The target is the Death on curing protein from Bacillales.

Target sequence: MDQRLVDIYVNWQVRLDEDEWYFAKAFEAITNGLSAEEAFNYIPNAVRMILLLQDDFLIWNTLYFLIRLYSIIR

Starting binder: QELLEEFKRLVKTGTSDFDPEEQEKLDRIFNLLIEAANEDDDEDDDDEDEEALFAFLRKIIRKSLARYRARRQ

A model of the two together, with the target as the first chain:
């Protein structure tokens, strides 16, 4: 699984307390500059993360990221 | 509604080689997403744009964040 995505969830509670836009910024850092092909190839990483997560808040944030990938692909 | 179906189809295509148990879990997550979208039925304005989908998700995320912060007391 891509380490950039995994790293977003390390200490996320502290990061979110410091910046309410933490997840949006972190996900944007991954999606910036992706081509449609690269975004499509990233889908398995995003889905595997969703399937590993136990926290509803984290799952919804990662679904948002997945939809951003979709918007790049279409 | 068409965007959500197209999104689901694309994701399923990208994960078609996942094992059946993983695919079943993903199907359950999509069902929850679709159910939440139907429950939030301010859809008189069903323009086929992504902005509505992102706005919907931001609303859910905000509610979930409020619950998380309430639990931290």
């Amino acid at each position: 699984m891509d380490q950039r995505l995994v790293d977003i969830y390390v200490n996320w509670q502290v990061r979110l307390d410091e910046d309410e836009w933490y997840f949006a910024k972190a996900f944007e850092a991954i999606t910036n500059g992706l081509s449609a092909e690269e975004a499509f190839n990233y889908i398995p990483n995003a889905v595997r993360m969703i399937l590993l997560l136990q926290d509803d808040f984290l799952i919804w944030n990662t679904l948002y990221f997945l939809i951003r990938l979709y918007s790049i692909i279409r | 509604q068409e965007l959500l179906e197209e999104f689901k189809r694309l994701v399923k295509t990208g994960t078609s080689d996942f094992d059946p148990e993983e695919q079943e879990k993903l199907d359950r997550i999509f069902n929850l997403l679709i159910e939440a979208a139907n429950e939030d039925d301010d859809e008189d304005d069903d323009d086929e744009d992504e902005e509505a989908l992102f706005a919907f998700l931001r609303k859910i995320i905000r509610k979930s964040l409020a619950r998380y912060r309430a639990r931290r007391q």

All structures and binding outcomes described here are computational predictions, not measurements.

## Mutant 1: position 26

Binder Leu26, in the second helix, packs against target Val47. What does p.Leu26Gln do to target engagement?

Engagement is predicted to be far weaker, and the starting design remains the current lead. No reliable pose emerges, so the new contacts are unknown. A polar amide is probably a poor substitute for leucine against a hydrophobic valine.

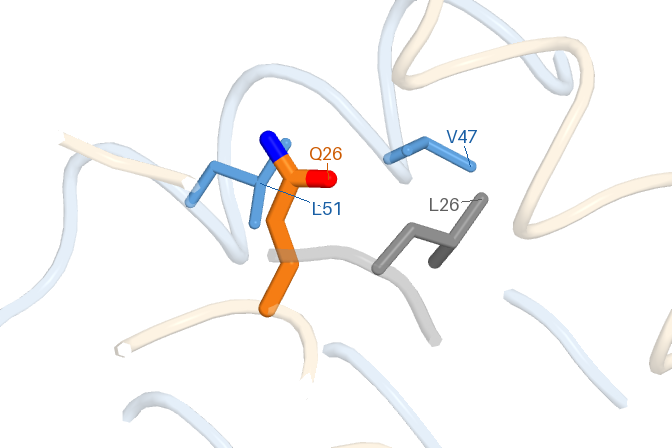
Binder edit p.Leu26Gln near target Val47 and Leu51, with the old side chain gray, the new one orange and target residues blue. In every panel, a dashed line is a polar contact in that particular model; the description keeps to bonds found in a majority of the models.

## Mutant 2: positions 60 and 72

In the binder's third helix, Ile60 rests on target Trp60 and Arg72 forms a salt bridge with target Asp17. Is p.Ile60Tyr + p.Arg72Trp cause for worry or for hope?

Worry: binding is predicted to worsen, and the pair is dropped. Tyr60 still meets target Trp60, and Trp72 lies against target Gln13 and Asp17 without the salt bridge. Hydrogen bonds from binder Arg58 to target Tyr64 and from binder Ser64 to the target Phe57 backbone also disappear. The lost charge pair may matter, but either edit could be responsible.

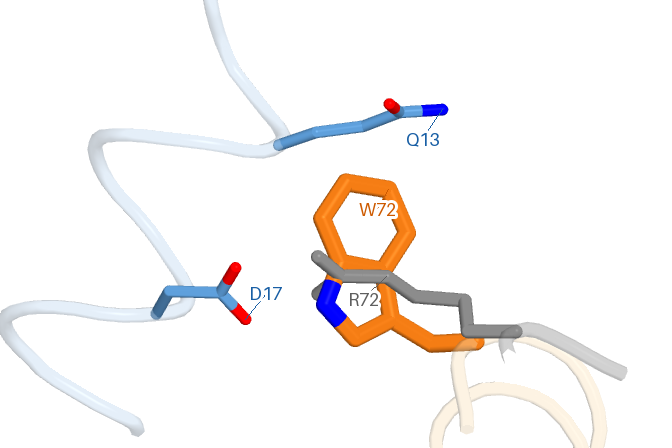
Binder edit p.Arg72Trp with target Gln13 and Asp17.

## Mutant 3: positions 32 and 50

Binder Leu32, in the second helix, only grazes target Trp60. Binder Glu50, in the third, touches target Ser71 and pairs with target Arg74. Which should bind more tightly, p.Leu32Met + p.Glu50Val or the current lead?

The mutant is predicted to, and it becomes the current lead. Binder Met32 and Ala36 now pack against target Trp60, while Val50 meets target Tyr70 and Ser71. Added nonpolar contact plausibly outweighs the lost salt bridge, though neither edit can be credited alone.

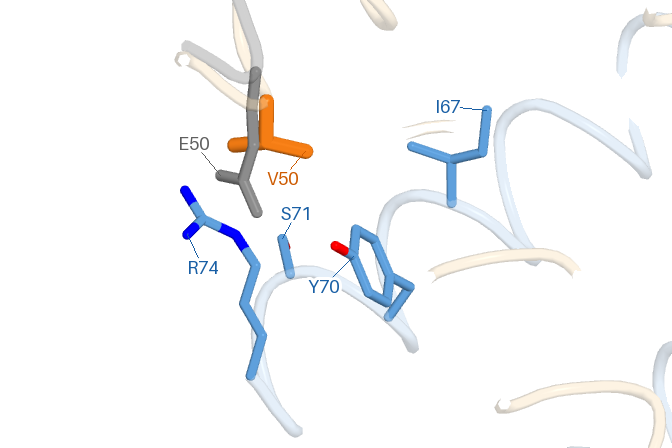
Binder edit p.Glu50Val with target Ile67, Tyr70, Ser71 and Arg74.

## Mutant 4: position 22

Binder Glu22, in the second helix, forms a salt bridge with target Arg48 and touches target Leu51. How would you characterise binding after p.Glu22Asp?

Predicted binding is essentially unchanged, so the current lead stays. The shorter Asp22 keeps target Leu51 but loses the salt bridge, and binder Val50 slips off target Tyr70 and Ser71. This charge pair apparently contributes little, perhaps because water competes for it.

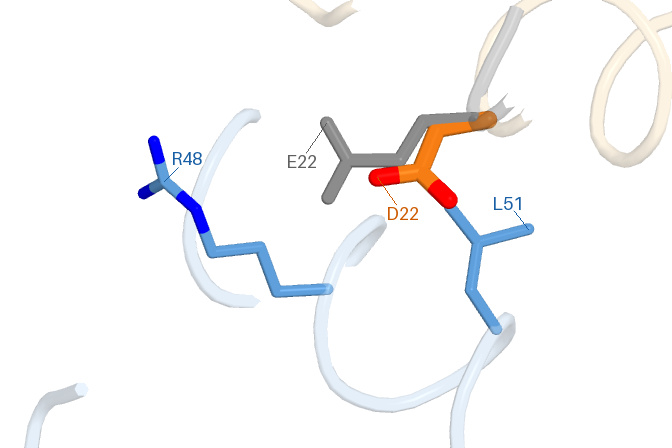
Binder edit p.Glu22Asp with target Arg48 and Leu51.

## Mutant 5: positions 62 and 65

In the binder's third helix, Arg62 has no lasting target contact and Leu65 leans on target Phe57. Is p.Arg62Glu + p.Leu65Tyr a gain, a loss or a wash?

A predicted wash, and neither edit is kept. Glu62 also stays clear of the target. Tyr65 reaches target Leu16 as well as Phe57, while binder Val50 loses target Tyr70. There seems to be room for a ring at position 65, without evident reward.

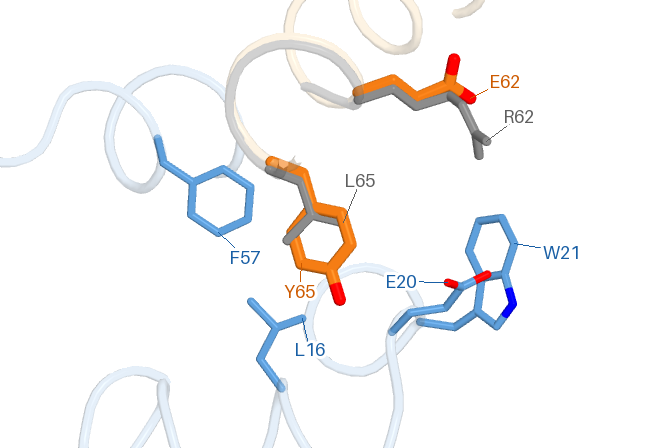
Binder edits p.Arg62Glu + p.Leu65Tyr with target Leu16, Glu20, Trp21 and Phe57.

## Mutant 6: positions 50 and 58

Binder Val50 sits against target Tyr70 and Ser71, and binder Arg58, also in the third helix, just brushes target Tyr64. With p.Val50Asn + p.Arg58Gly as the only difference, would binding stay the same?

No, it is predicted to decrease, so the current lead stands. Asn50 retains only target Ser71, and Gly58 makes no stable contact. Asparagine offers less nonpolar surface and glycine tends to destabilise helices, so both edits are plausible causes.

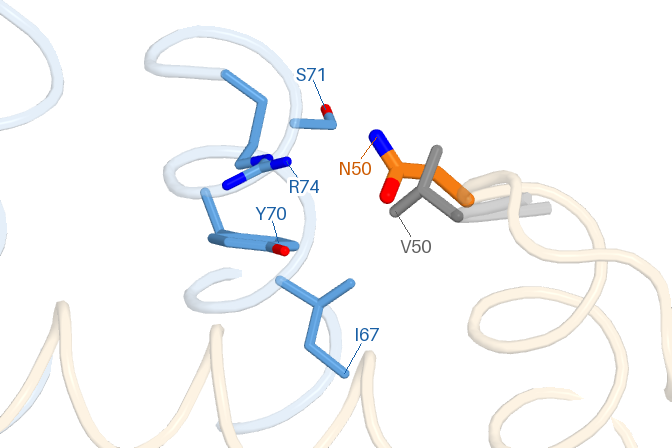
Binder edit p.Val50Asn with target Ile67, Tyr70, Ser71 and Arg74.

## Mutant 7: positions 18 and 33

Binder Phe18, in the loop after the first helix, covers target Pro44, Val47, Arg48 and Leu51. Binder Leu33, in the second helix, touches target Trp60. What follows for engagement from p.Phe18Trp + p.Leu33Met?

Probably weaker engagement, and the edits are set aside. Trp18 keeps the same partners, and Met33 adds target Leu63 to Trp60. The contacts do not explain the decline.

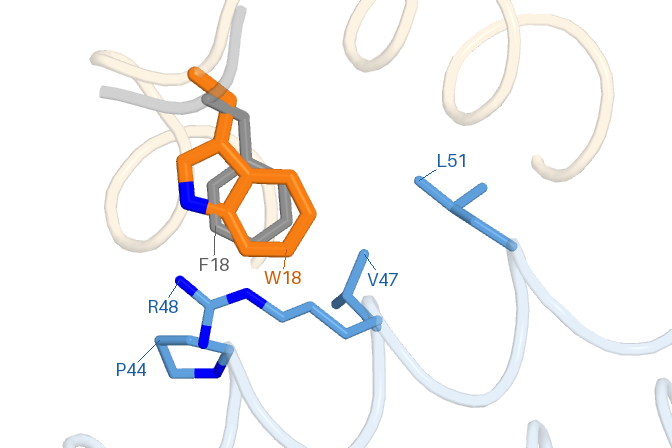
Binder edit p.Phe18Trp with target Pro44, Val47, Arg48 and Leu51.

## Mutant 8: position 18

Binder Phe18 still lies across target Pro44, Val47, Arg48 and Leu51. Should p.Phe18His worry us or encourage us?

It should worry us: predicted binding is much worse, and Phe18 stays. His18 has no persistent target contact. Despite some new contacts elsewhere, binder Leu26 leaves target Val47 and binder Glu22 loses target Arg48. The smaller, more polar ring probably cannot hold the loop on this largely hydrophobic patch.

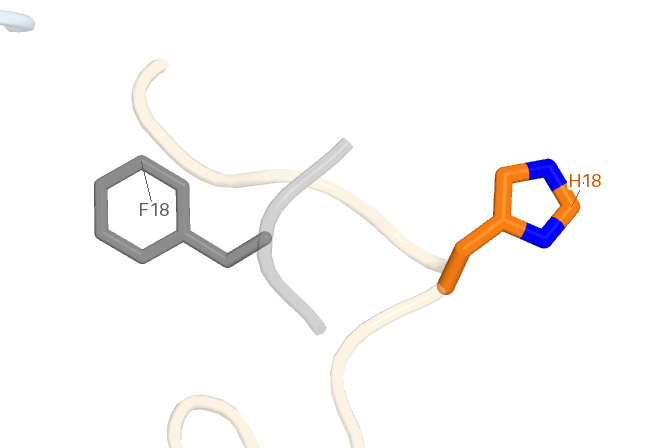
Binder edit p.Phe18His, with the earlier binder laid onto the mutant's pose and no target residues drawn.

## Mutant 9: position 68

Binder Tyr68, late in the third helix, packs against target Trp12 and Gln13. Which should bind more tightly, p.Tyr68Trp or the current lead?

Neither; they look equivalent in the prediction, so Tyr68 remains. Trp68 meets the same target residues, although binder Val50 and Phe54 lose contacts around target Ser71. Either aromatic side chain appears adequate here.

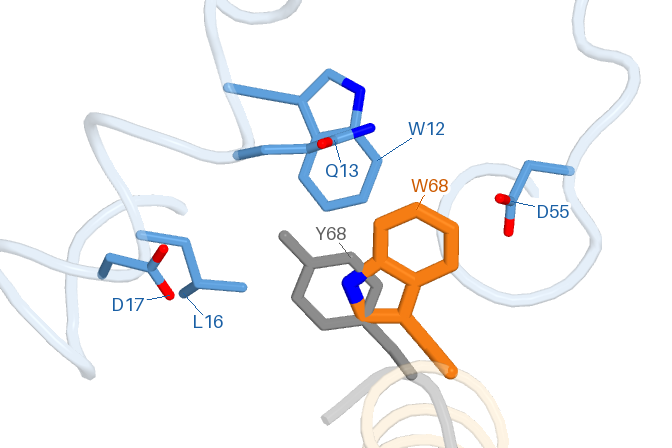
Binder edit p.Tyr68Trp with target Trp12, Gln13, Leu16, Asp17 and Asp55.

## Mutant 10: positions 6 and 26

Binder Glu6, in the first helix, touches and hydrogen bonds to target Tyr70, while binder Leu26 contacts target Val47. How would you characterise binding after p.Glu6Pro + p.Leu26Lys?

Predicted binding is severely impaired, and both edits are discarded. The complex cannot be modelled with confidence. Proline may disrupt the helix, and lysine brings charge to a site where glutamine alone already fared badly. Either could suffice.

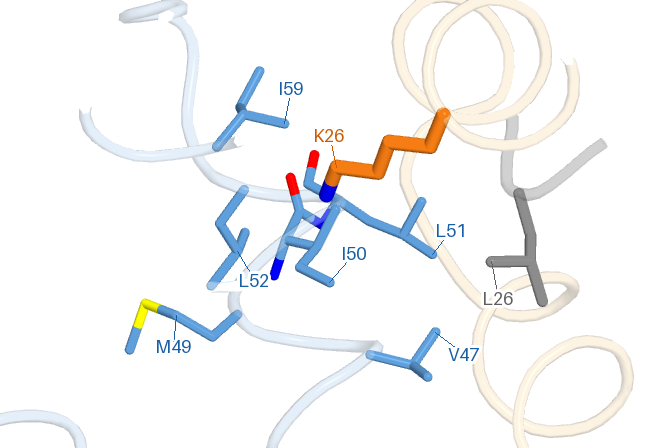
Binder edit p.Leu26Lys, laid onto the earlier design's pose, with target Val47, Met49, Ile50, Leu51, Leu52 and Ile59.

## Mutant 11: positions 14 and 50

Binder Gly14, in the first helix, hardly reaches target Phe40 and Pro44. Binder Val50 contacts target Tyr70 and Ser71. Is p.Gly14Ala + p.Val50Leu a gain, a loss or a wash?

A predicted gain, making this the current lead. Ala14 packs against target Phe40 and Ile43, and Leu50 extends to target Arg74 while keeping Tyr70 and Ser71. Binder Phe18 gives up target Leu51. Alanine may fill a small gap and steady the helix, and leucine offers more nonpolar surface, but their contributions cannot be separated.

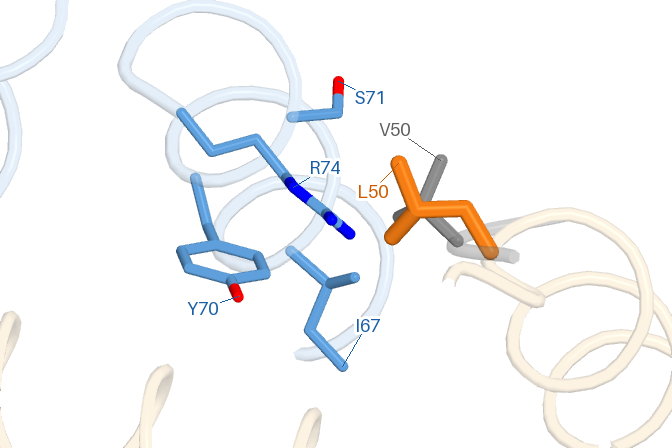
Binder edit p.Val50Leu with target Ile67, Tyr70, Ser71 and Arg74.

## Mutant 12: position 7

Binder Phe7, in the first helix, nestles against target Leu66, Ile67 and Tyr70. With p.Phe7Val as the only difference, would binding stay the same?

Yes, it is predicted to stay about the same, and Phe7 is retained. Val7 loses target Leu66 but holds Ile67 and Tyr70. A smaller hydrophobic side chain seems sufficient.

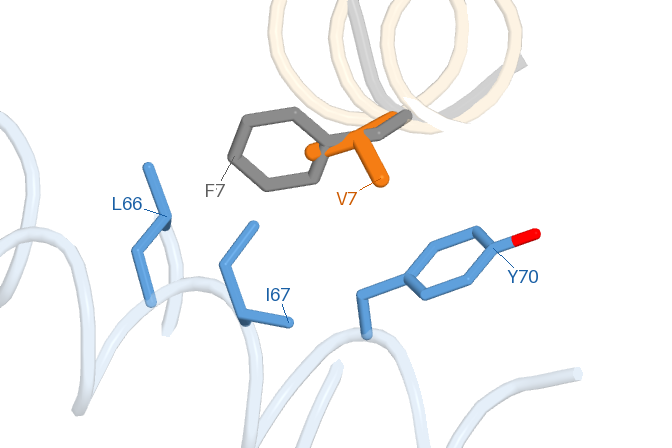
Binder edit p.Phe7Val with target Leu66, Ile67 and Tyr70.

## Mutant 13: positions 7 and 69

Binder Phe7 contacts target Leu66, Ile67 and Tyr70, while binder Arg69, in the third helix, skims target Leu16 and Asp17. What does p.Phe7Met + p.Arg69Met do to engagement?

It probably weakens it, so the current lead is unchanged. Met7 keeps target Ile67 and Tyr70, Met69 only grazes target Asp17, and binder Arg58 stops packing against target Tyr64. Valine also lost Leu66, with no clear penalty, so that is an unlikely explanation. Methionine's flexibility or the removal of positive charge near target Asp17 might matter instead.

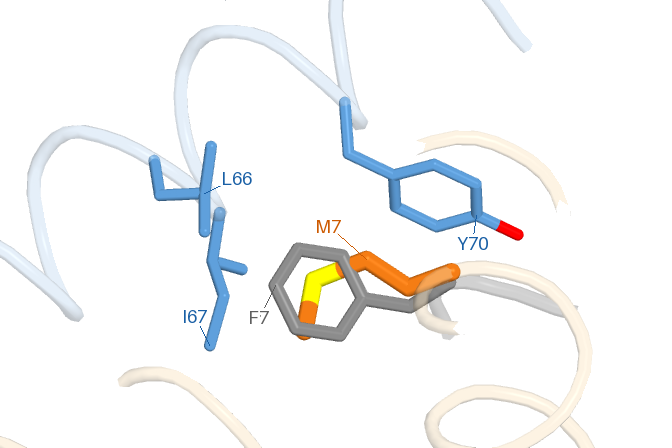
Binder edit p.Phe7Met with target Leu66, Ile67 and Tyr70.

## Mutant 14: position 53

Binder Leu53, in the third helix, rests against target Ile67. Is p.Leu53Gln grounds for concern or for optimism?

Concern: binding is predicted to worsen, and Leu53 stays. Gln53 makes no lasting target contact. Binder Leu3 also loses target Tyr70, and binder Leu33 and Ala36 lose target Trp60. The leucine probably both covers a hydrophobic spot and helps position the neighbouring helices.

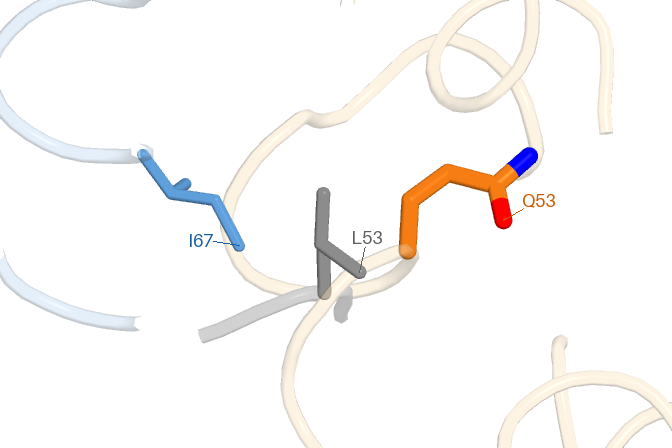
Binder edit p.Leu53Gln with target Ile67.

## Mutant 15: position 60

Binder Ile60 packs against target Trp60. Which should bind more tightly, p.Ile60Gln or the current lead?

The mutant, by prediction, and it takes over as the current lead. Gln60 still lies against target Trp60, now joined by binder Phe56. Binder Ser64 touches target Asp56, and binder Arg67 forms a salt bridge with it. Binder Val11 loses target Leu66, and Ser64 loses its hydrogen bond to the target Phe57 backbone. Glutamine, lacking isoleucine's branch near the backbone, may let the helix settle more favourably.

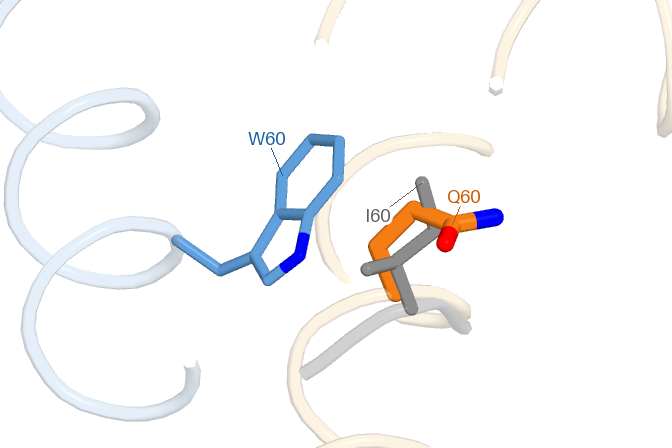
Binder edit p.Ile60Gln with target Trp60.

## Mutant 16: position 7

Binder Phe7 remains against target Leu66, Ile67 and Tyr70. How would you characterise binding after p.Phe7Arg?

Predicted binding is greatly impaired, and the edit is dropped. Arg7 keeps only target Tyr70 and comes close to target Arg74. Lost hydrophobic packing and repulsion between like charges are the likely reasons.

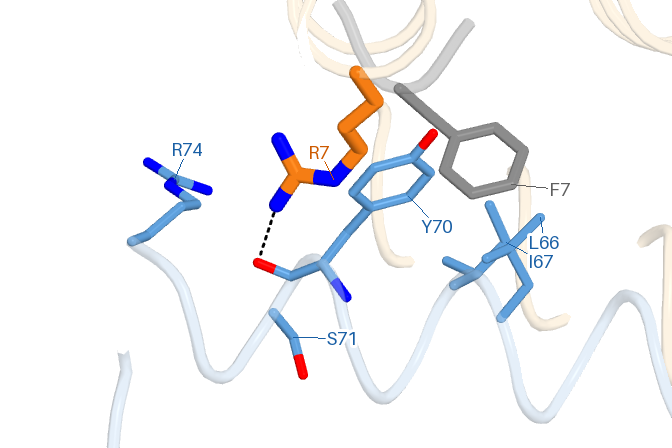
Binder edit p.Phe7Arg with target Leu66, Ile67, Tyr70, Ser71 and Arg74.

## Mutant 17: positions 7 and 72

Binder Phe7 touches target Leu66, Ile67 and Tyr70, and binder Arg72 pairs with target Asp17. Is p.Phe7Tyr + p.Arg72Phe a gain, a loss or a wash?

A large predicted loss, so the current lead holds. Tyr7 keeps the same partners, but Phe72 has no stable target contact and binder Arg58 lets go of target Tyr64. The missing salt bridge echoes mutant 2, though a hydroxyl in the hydrophobic site at position 7 could also be costly.

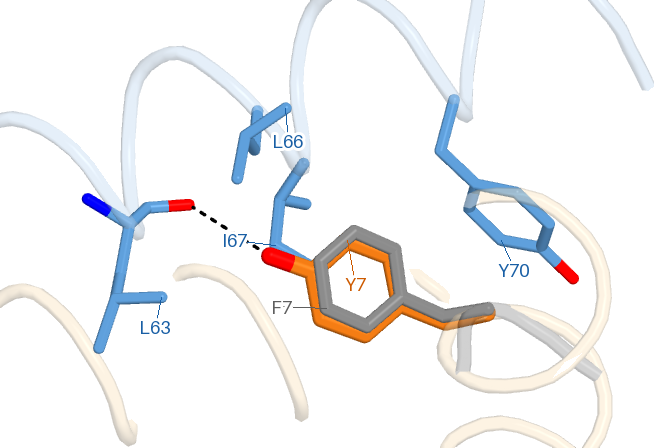
Binder edit p.Phe7Tyr with target Leu63, Leu66, Ile67 and Tyr70.

## Mutant 18: positions 22 and 47

Binder Glu22 pairs with target Arg48 and touches target Leu51. Binder Asp47, in the loop before the third helix, has no regular target contact. With p.Glu22Asp + p.Asp47Val as the only difference, would binding stay the same?

Yes, the prediction is roughly level, and neither edit is adopted. Asp22 again keeps target Leu51 without the salt bridge, and binder Val47 stays off the target. As in mutant 4, the bridge looks dispensable.

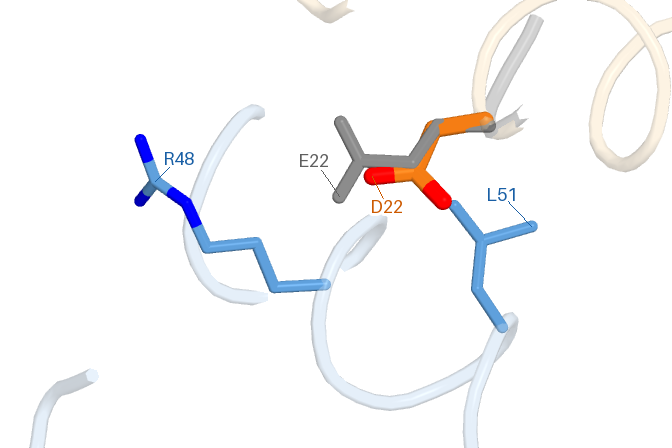
Binder edit p.Glu22Asp with target Arg48 and Leu51.

## What the target wants

The best design is mutant 15, which differs from the start by p.Gly14Ala + p.Leu32Met + p.Glu50Leu + p.Ile60Gln. It is predicted to bind far better than the starting design, with a confidently modelled interface.

Final binder: QELLEEFKRLVKTATSDFDPEEQEKLDRIFNMLIEAANEDDDEDDDDEDLEALFAFLRKQIRKSLARYRARRQ

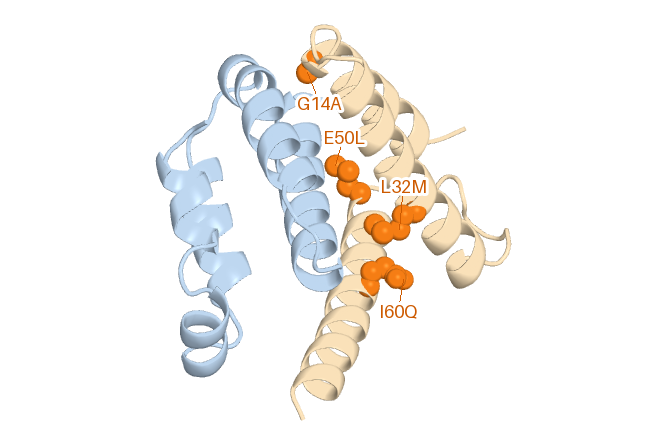
The final complex, with the target pale blue, the binder pale orange and side chains that differ from the start as orange spheres.

The predictions favor a broad hydrophobic face on the binder. Its clearest needs are Phe18 and Leu26 around target Val47, and Phe7 and Leu53 around target Ile67, with valine an acceptable alternative at position 7. Binder Leu10, Ile29, Phe54, Leu57 and Ile61 extend this face but were never varied.

They also favor binder Ala14 by target Phe40, Met32 by target Trp60 and Leu50 by target Tyr70, although each arrived with a second edit. Binder Gln60 beside target Trp60 helps by itself, showing that a polar side chain can suit some positions.

Among the charge pairs, binder Arg72 with target Asp17 looks worth keeping, though it was never tested alone, whereas binder Glu22 with target Arg48 seems optional. Larger rings at binder positions 65 and 68 bring no predicted benefit. The predictions argue most clearly against polar or charged side chains at binder positions 7, 18, 26 and 53, and more tentatively against putting proline or glycine into the helices.